# An antibody Fv against D-aminoacyl-tRNA deacylase

The target, a D-aminoacyl-tRNA deacylase from Neoheterodontei: MKAIIQRVTEATVTVDGNLVSSIGKGLCVLVGIGRKDAAKDADWLVKKIINLRLFDGDDGKRWDKSVKDKNYEVLCVSQFTLHTILKGNKPDFHNSMGPDEAPIFYDNFIQLMKQNYSEDKIKNGVFGAMMQVHIQNDGPVTIPLESPENLPEPKVRKYQDCKITSRNQSSSSLASNQSCSSLNSEPAFKSDTAVETQDSAKDS

The starting Fv: VH: QVQLQESGPGLVKPSETLSLTCTVSGGSIRYKAWSWIRQPPGKGLEWIGYIEYRGNANYNPSLRSRVTISVDTSKNQFSLKLSSVTAADTAVYYCARVGLYGYLIDGSFRIWGQGTMVTVSS VL: DIQMTQSPSSLSASVGDRVTITCQASQDIGYALNWYQQKPGKAPKLLIYDADQLKTGVPSRFSGSGSGTDFTFTISSLQPEDIATYYCQQSDDLPYTFGLGTKVDIK

A model of the two together, with the target as the first chain:
């Protein structure tokens, strides 16, 4: 799983002339899902994004605080082109997760970001839309990430798709600020090669 | 689940215009690409063209001078017009949703209508 | 136009047999090859996209492999419901083109 992290003073997503999302200070994160990515890759990337120390401390110490420490915002945008391979000068996306599975995997990634940080601080684009992404990079600071190949399975991911079942079965996520509570039944996030054969949920 | 349904006349006279509509249900036509494919009786498949929901279209060069594909987002439909038809245009006509990586067309045909038979005969 | 040569044009096999169909492109198409199943009187159905990616909901006995110009479609254990014509289709360049099909029958 790949990401490009940019430290920003502001970032926005516009689709067909309409503002979809906006953040102030924080991170703009372009996220690319590979065809072999699993829950463990998403967990690794979420923890890295939230905990990387890319901001100054209150005393002016550089590289001292995370986006979470600063209580700043994160704008996540799906970017399948991060898994490009080239046939000459022609891009090929064979290594990217297929369009049947990718929307579901990405929605789960967004939920993990919200669970590990905050509902209010995580903003999203429109999956699959042609987006105009405004990025006012602060620095600049640009960090490419790639999940390692030999990650252990996450304890929470093995037990449940954290908070997805809670959101599906009951009111709001009850433990977003404390921890990902064990879900006793996690039917929504299967092996993430899910059977989404239609794209009806991605129209907006 | 998204479903596609072709509609239009099953019989068209030579030299006239074949006109078909594909109705999309269970999902929106926006942010997708839509194709027409035809199959003459007992024969293989021929790609006619596709249209993106914004109106950008690409056609098979063999048909380009006679074909127009249009999208009507308000009706959640796209259409085919094929002018100056001959007996060679007799086929089952399918509409299909084209596969996408994000907004980029990958050229797979992921969801198909059931097809409608069009016979060109005097 | 990219020409797709599909082989064989027809075959008959027994239930449980391994079935192999080949598709050759007239030029390098990378991984841009799709496989469809068409049962009699029905619309085609996408089985394999991007050479080797199984579409969600398609049984695991279906598989694809290859890149460049030479591609293979395999049914590991033929079932009665697999009687159909199978088509390859390139999606590397316009116009998109199909193979002529392989008719699969049960003995």

Numbering is sequential along each chain. Binder residues carry VH or VL, and bare residue names belong to the target.

The site centered on a loop running from F93 to D100, together with F80. In the starting design, VH CDR3 covered these residues and reached M130, while VH CDR1 and CDR2 met V15, D16 and A129. VL faced H94 and the basic residues R35, K87 and K90. All structures, and all verdicts on whether binding rose, fell or held, came from computation rather than experiment.

## VH CDR3 and VL CDR2

The first variant combined VH Y103D, VH R110L and VL Y49D, and its predicted binding was far weaker than the starting design's. The original side chains had rested on M130, P99 and G98, with VH R110 also forming a salt bridge to D100. No reliable pose emerged, so the damage could not be traced, although carboxylates are poor replacements for rings lying on nonpolar surface.

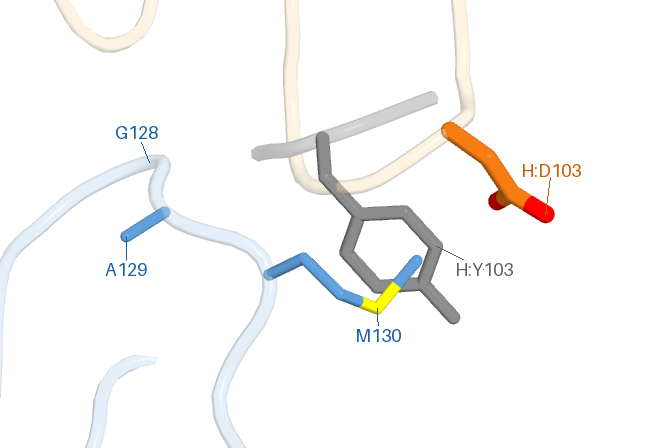
VH Y103D near G128, A129 and M130, with the old side chain gray, the new one orange and target residues blue. In every panel, a dashed line is a polar contact in that particular model; a bond that most other predictions lack is treated as absent in the text.

VH L100Q was predicted to improve binding and became the best design so far. Leucine had only grazed P99, whereas glutamine hydrogen-bonded to the G128 backbone. An amide probably suited this exposed backbone better, though the pose also shifted and rearranged the contacts with R35.

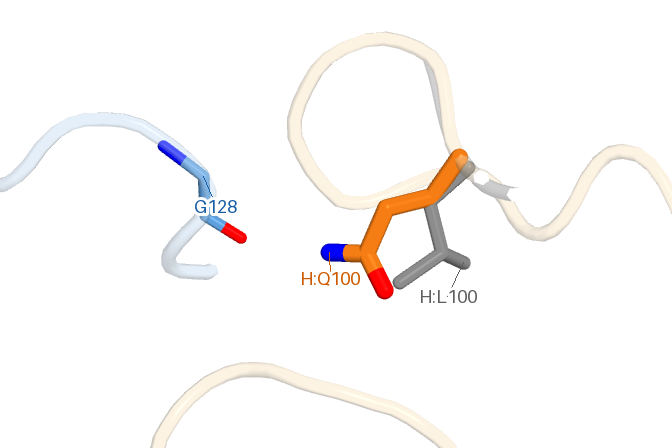
VH L100Q beside G128.

VL Q53H left predicted binding about the same and was not kept. Like glutamine, histidine hydrogen-bonded to R35 and lay against R35 and H94, so one polar side chain apparently stood in for another.

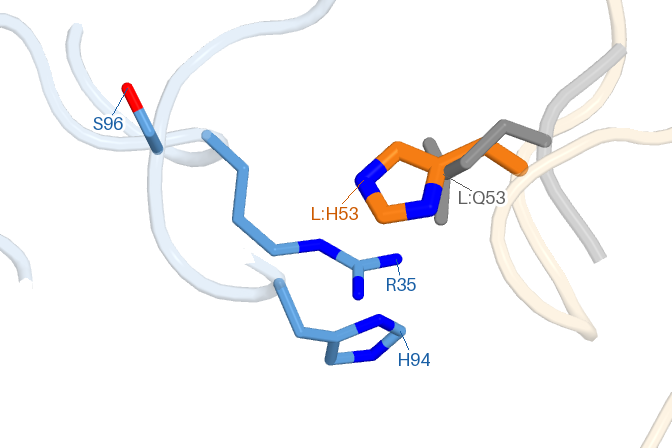
VL Q53H with R35, H94 and S96.

## Around P99 and H94

Together, VH R110Y, VL Y31D and VL Y49F underperformed the best design so far in silico. Tyrosine at VH 110 touched D100 without a salt bridge, aspartate at VL 31 gave up most of the packing on H94, and phenylalanine at VL 49 kept G98 but lost P99. Any of these losses could have contributed.

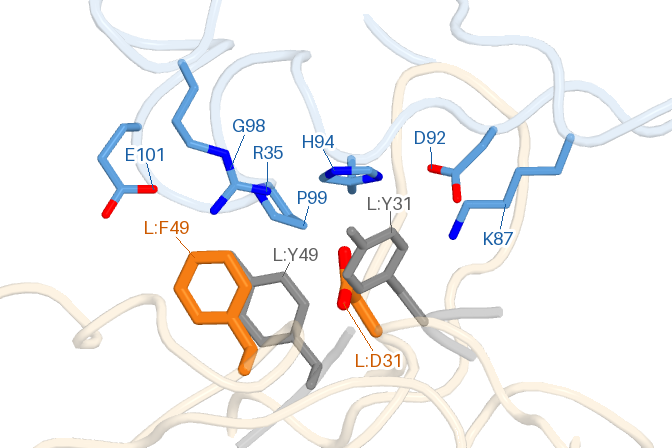
VL Y49F and VL Y31D amid target residues including K87, H94, G98 and P99.

The combination of VH Y31D, VL Y49F and VL D92E was predicted to destabilize the complex. VH Y31 had covered V15, V126 and A129, and its replacement instead put a negative charge near D16. That plausibly outweighed the salt bridge VL E92 added to K87, but VL F49, which lost G98, was also a suspect.

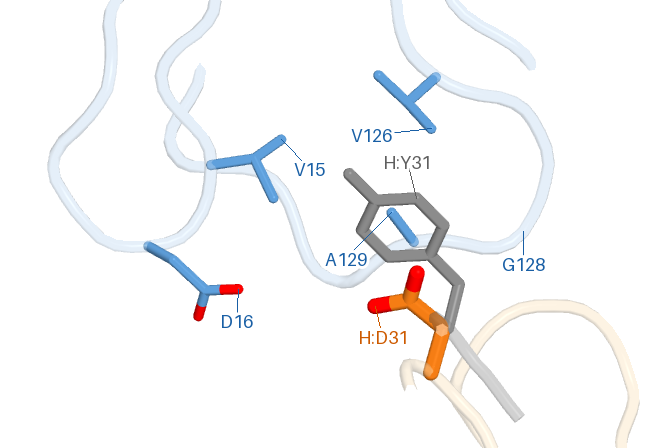
VH Y31D near V15, D16, V126 and A129.

With VH L104I, VL Q53R and VL S91G, predicted binding was stronger, and all three were carried forward. VH I104 still rested on F80 and F93, and VL 91 made no lasting target contact before or after. The clearest change was at VL 53, where arginine traded a hydrogen bond to R35 for bonds to the H94 and S96 backbone. These may have paid for the like charge near R35, though the substitution was never tested alone.

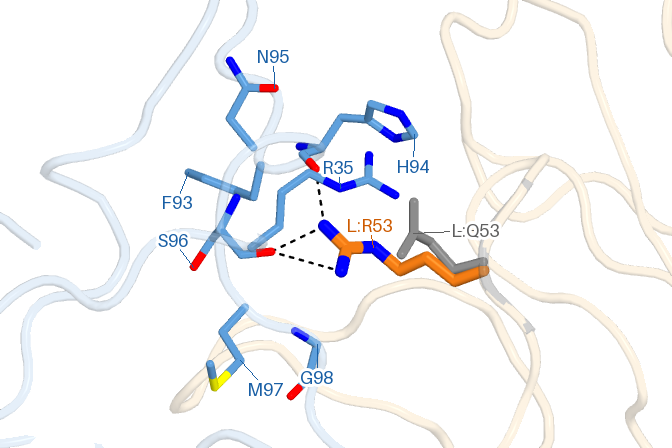
VL Q53R with R35, H94 and S96, the old binder laid onto the new pose.

VH G27L, VL D52S and VL K55I were predicted to impair binding severely. VH 27 stayed clear of the target, and VL 55 only brushed D100 either way. Serine at VL 52, however, lost both the salt bridge to R35 and the hydrogen bond to H94. That seemed the likeliest cause, since the aspartate may also have offset the neighboring charges of R35 and VL R53.

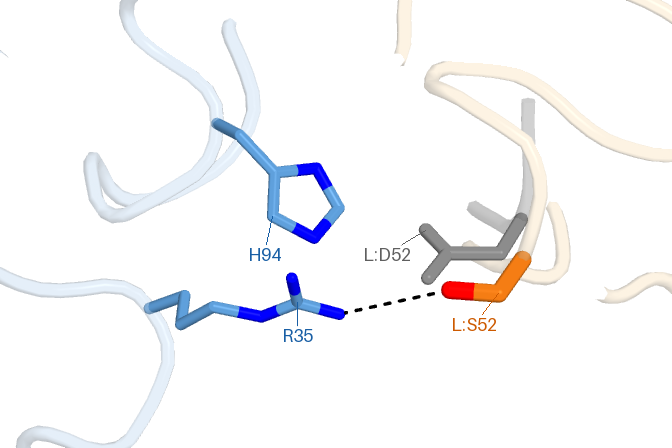
VL D52S beside R35 and H94.

## The A129 and M130 surface

A variant carrying VH Y31F, VH Y103L and VH R110L underperformed badly in silico. VH F31 kept A129 and exchanged V126 for V15, VH L103 still touched A129 and M130, and VH L110 lost the salt bridge to D100. These modest changes did not readily explain so large a drop.

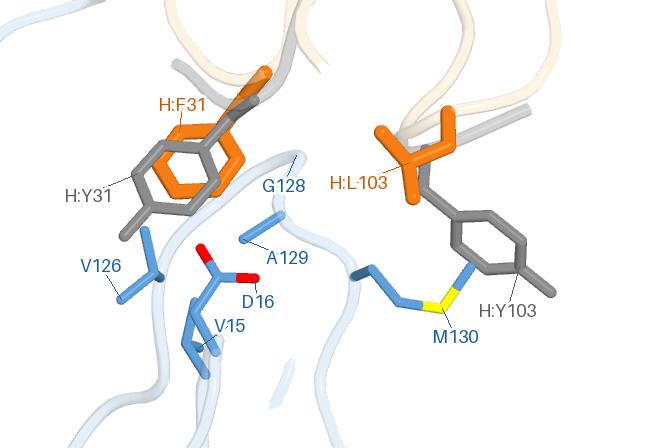
VH Y31F and VH Y103L with V15, V126, A129 and M130.

VH S28V, again with VH Y31F and VH R110L, was predicted to be harmless but no improvement, and was set aside. VH 28 remained off the target, VH F31 covered V15, V126 and A129, and VH L110 settled on P99. This cast suspicion on VH Y103L in the previous variant. Leucine may be a poor substitute for tyrosine's broad ring, although a rescue by VH S28V could not be excluded.

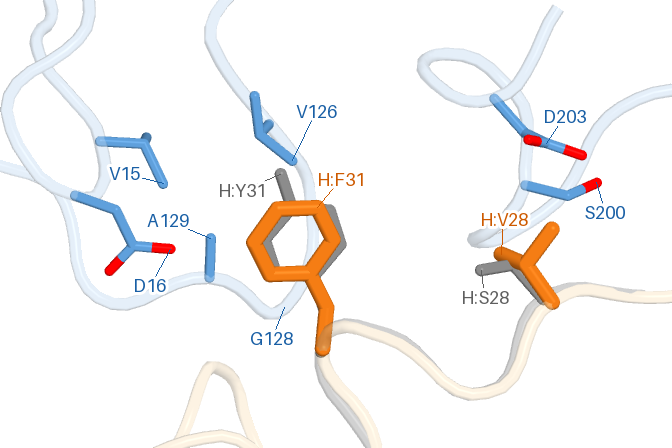
VH Y31F and VH S28V with V15, A129, S200 and D203, the old binder laid onto the new pose.

## The F93 to D100 loop and its surroundings

Predicted binding was much weaker with VH I104M, VL G30P and VL Y49R. Methionine held F80 but lost F93, and arginine barely reached P99, where tyrosine had packed. Proline gained contact with K87 while nearby VL D28 lost its hold on that lysine. The blame could not be divided among them.

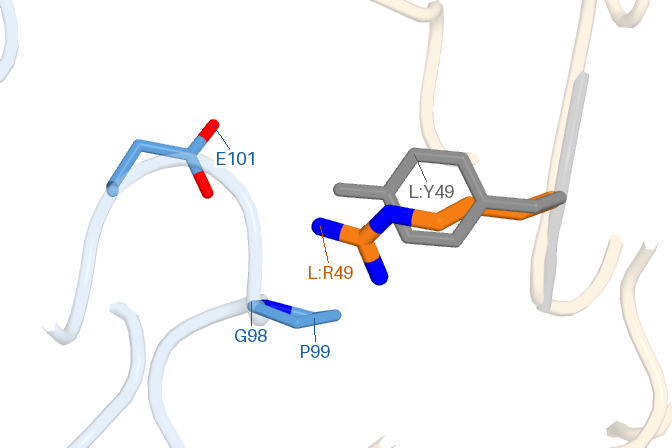
VL Y49R near G98, P99 and E101, the old binder laid onto the new pose.

VH R110Q alone was predicted to be neutral and was not adopted. Its salt bridge to D100 disappeared, but VL K55 formed one instead. Along with the tolerated leucine, this suggested that the arginine was dispensable.

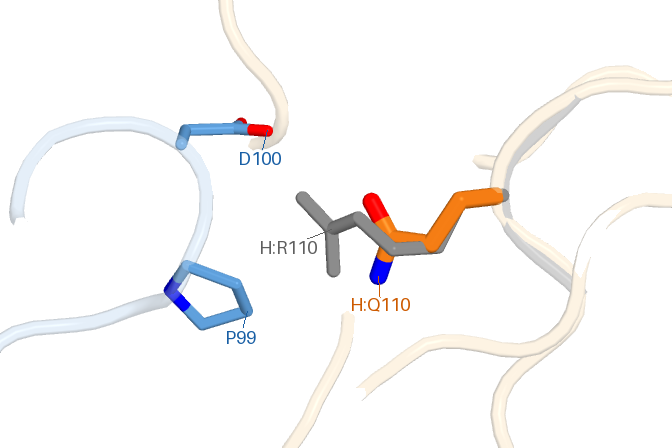
VH R110Q beside P99 and D100.

VH R30L made no appreciable difference in silico, so the best design so far stood. Arginine had only skimmed D16 and leucine made no lasting contact, so there was apparently little to lose.

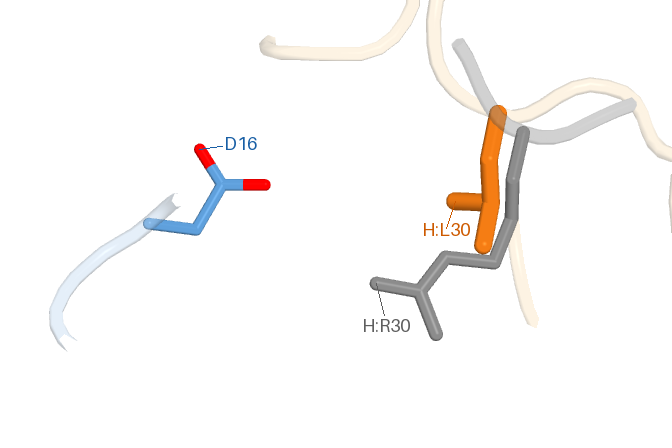
VH R30L near D16.

VH S28R, VH Y103F and VL D50I were jointly predicted to be harmful. The new arginine reached D199, but VH F103 lost A129 while keeping M130, and the pose shifted. VL I50 still lay against H94 without aspartate's hydrogen bonds, so lost polar pairing was one reasonable explanation.

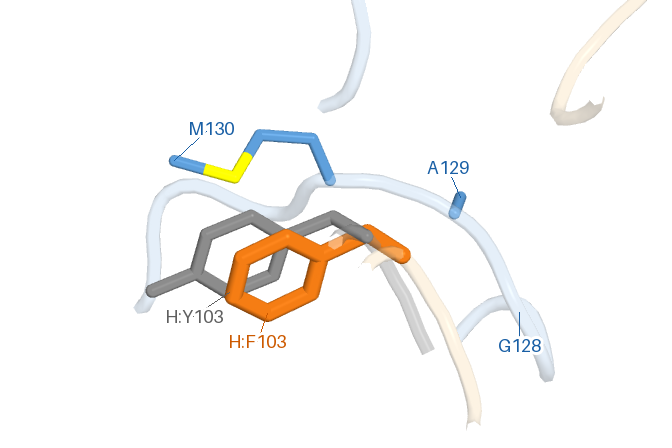
VH Y103F with G128, A129 and M130.

VH I104V performed about as well as the best design so far in silico and was not retained. Valine still reached F80 and F93, as leucine and isoleucine had, suggesting that this aromatic patch accepted branched aliphatic side chains of varied size.

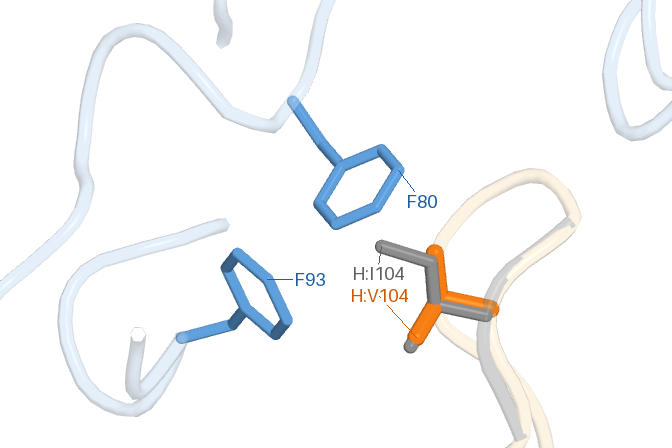
VH I104V against F80 and F93, the old binder laid onto the new pose.

## The CDR1 loops and VH CDR3

Predicted binding held steady with VL D28S, which was not kept either. Serine lost the packing against K87, but the backbone hydrogen bond survived a shift in pose. A main-chain bond can plausibly tolerate such a change of side chain.

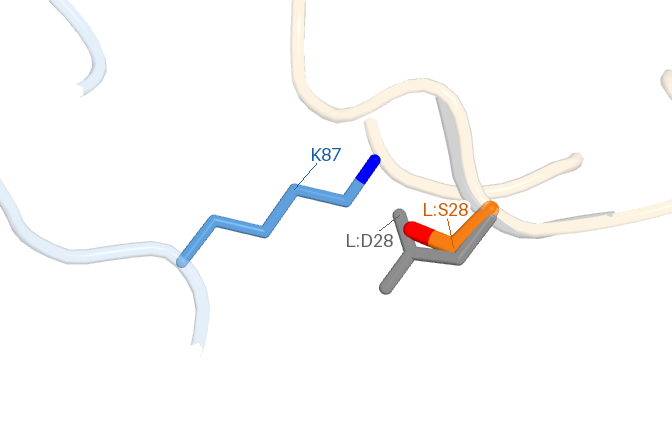
VL D28S beside K87.

VH Y31L was likewise predicted to be harmless, without displacing the best design so far. Leucine kept A129 and gave up V126 as the pose moved. Nonpolar contact seemed sufficient here, even without a ring.

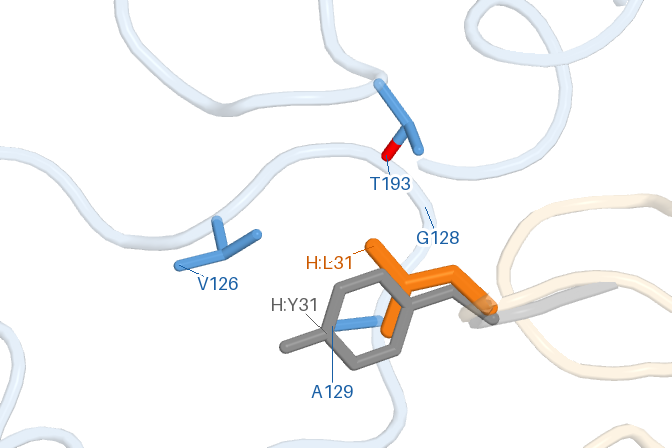
VH Y31L with V126, G128, A129 and T193, the old binder laid onto the new pose.

VH I29M, VH R30L and VH Y101W were predicted to stabilize the complex and were carried forward. Neither new CDR1 residue made lasting target contact, and VH R30L alone had been neutral. Tryptophan covered F80, S96, G98 and P99 as tyrosine had, though no longer F93, and in the shifted pose VH Q100 regained its bond to G128. The larger ring may have filled the site better, but an indirect effect of VH I29M remained possible.

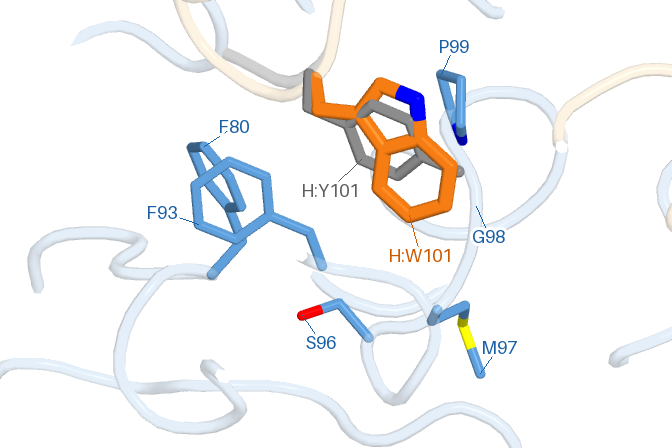
VH Y101W among F80, F93, S96, G98 and P99, the old binder laid onto the new pose.

## What the target asks of a binder

That last variant was the best overall, carrying VH I29M, R30L, L100Q, Y101W and L104I with VL Q53R and S91G. Its predicted binding was far stronger than the starting design's, with moderate confidence in the modelled interface.

The final design: VH: QVQLQESGPGLVKPSETLSLTCTVSGGSMLYKAWSWIRQPPGKGLEWIGYIEYRGNANYNPSLRSRVTISVDTSKNQFSLKLSSVTAADTAVYYCARVGQWGYIIDGSFRIWGQGTMVTVSS VL: DIQMTQSPSSLSASVGDRVTITCQASQDIGYALNWYQQKPGKAPKLLIYDADRLKTGVPSRFSGSGSGTDFTFTISSLQPEDIATYYCQQGDDLPYTFGLGTKVDIK

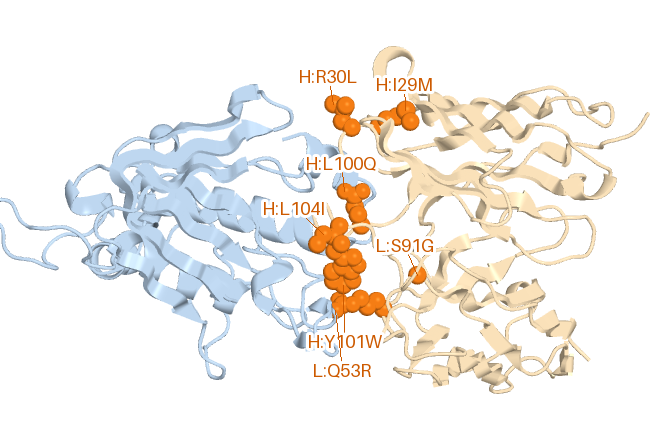
The final complex, with the target pale blue, the binder pale orange and side chains that differ from the start as orange spheres.

The predictions favored a nonpolar center, with a large aromatic at VH 101 over F80 and P99 and a branched aliphatic at VH 104 against F80 and F93. VH 31 suited a hydrophobic side chain on A129. Tyrosines at VH 103 and VL 49 looked worth keeping, since every variant replacing either fared worse, though always with other substitutions present.

Around that center, the predictions favored polar groups that reach target backbone: glutamine at VH 100 for G128 and, less certainly, arginine at VL 53 for H94 and S96. Aspartates at VL 50 and VL 52 supplied partners for H94 and R35, while VH 30, VH 110 and VL 28 tolerated change. The moves to avoid, as far as combined substitutions could show, were placing an acid near D16, swapping packed tyrosines for charged residues, and stripping the aspartates from VL CDR2.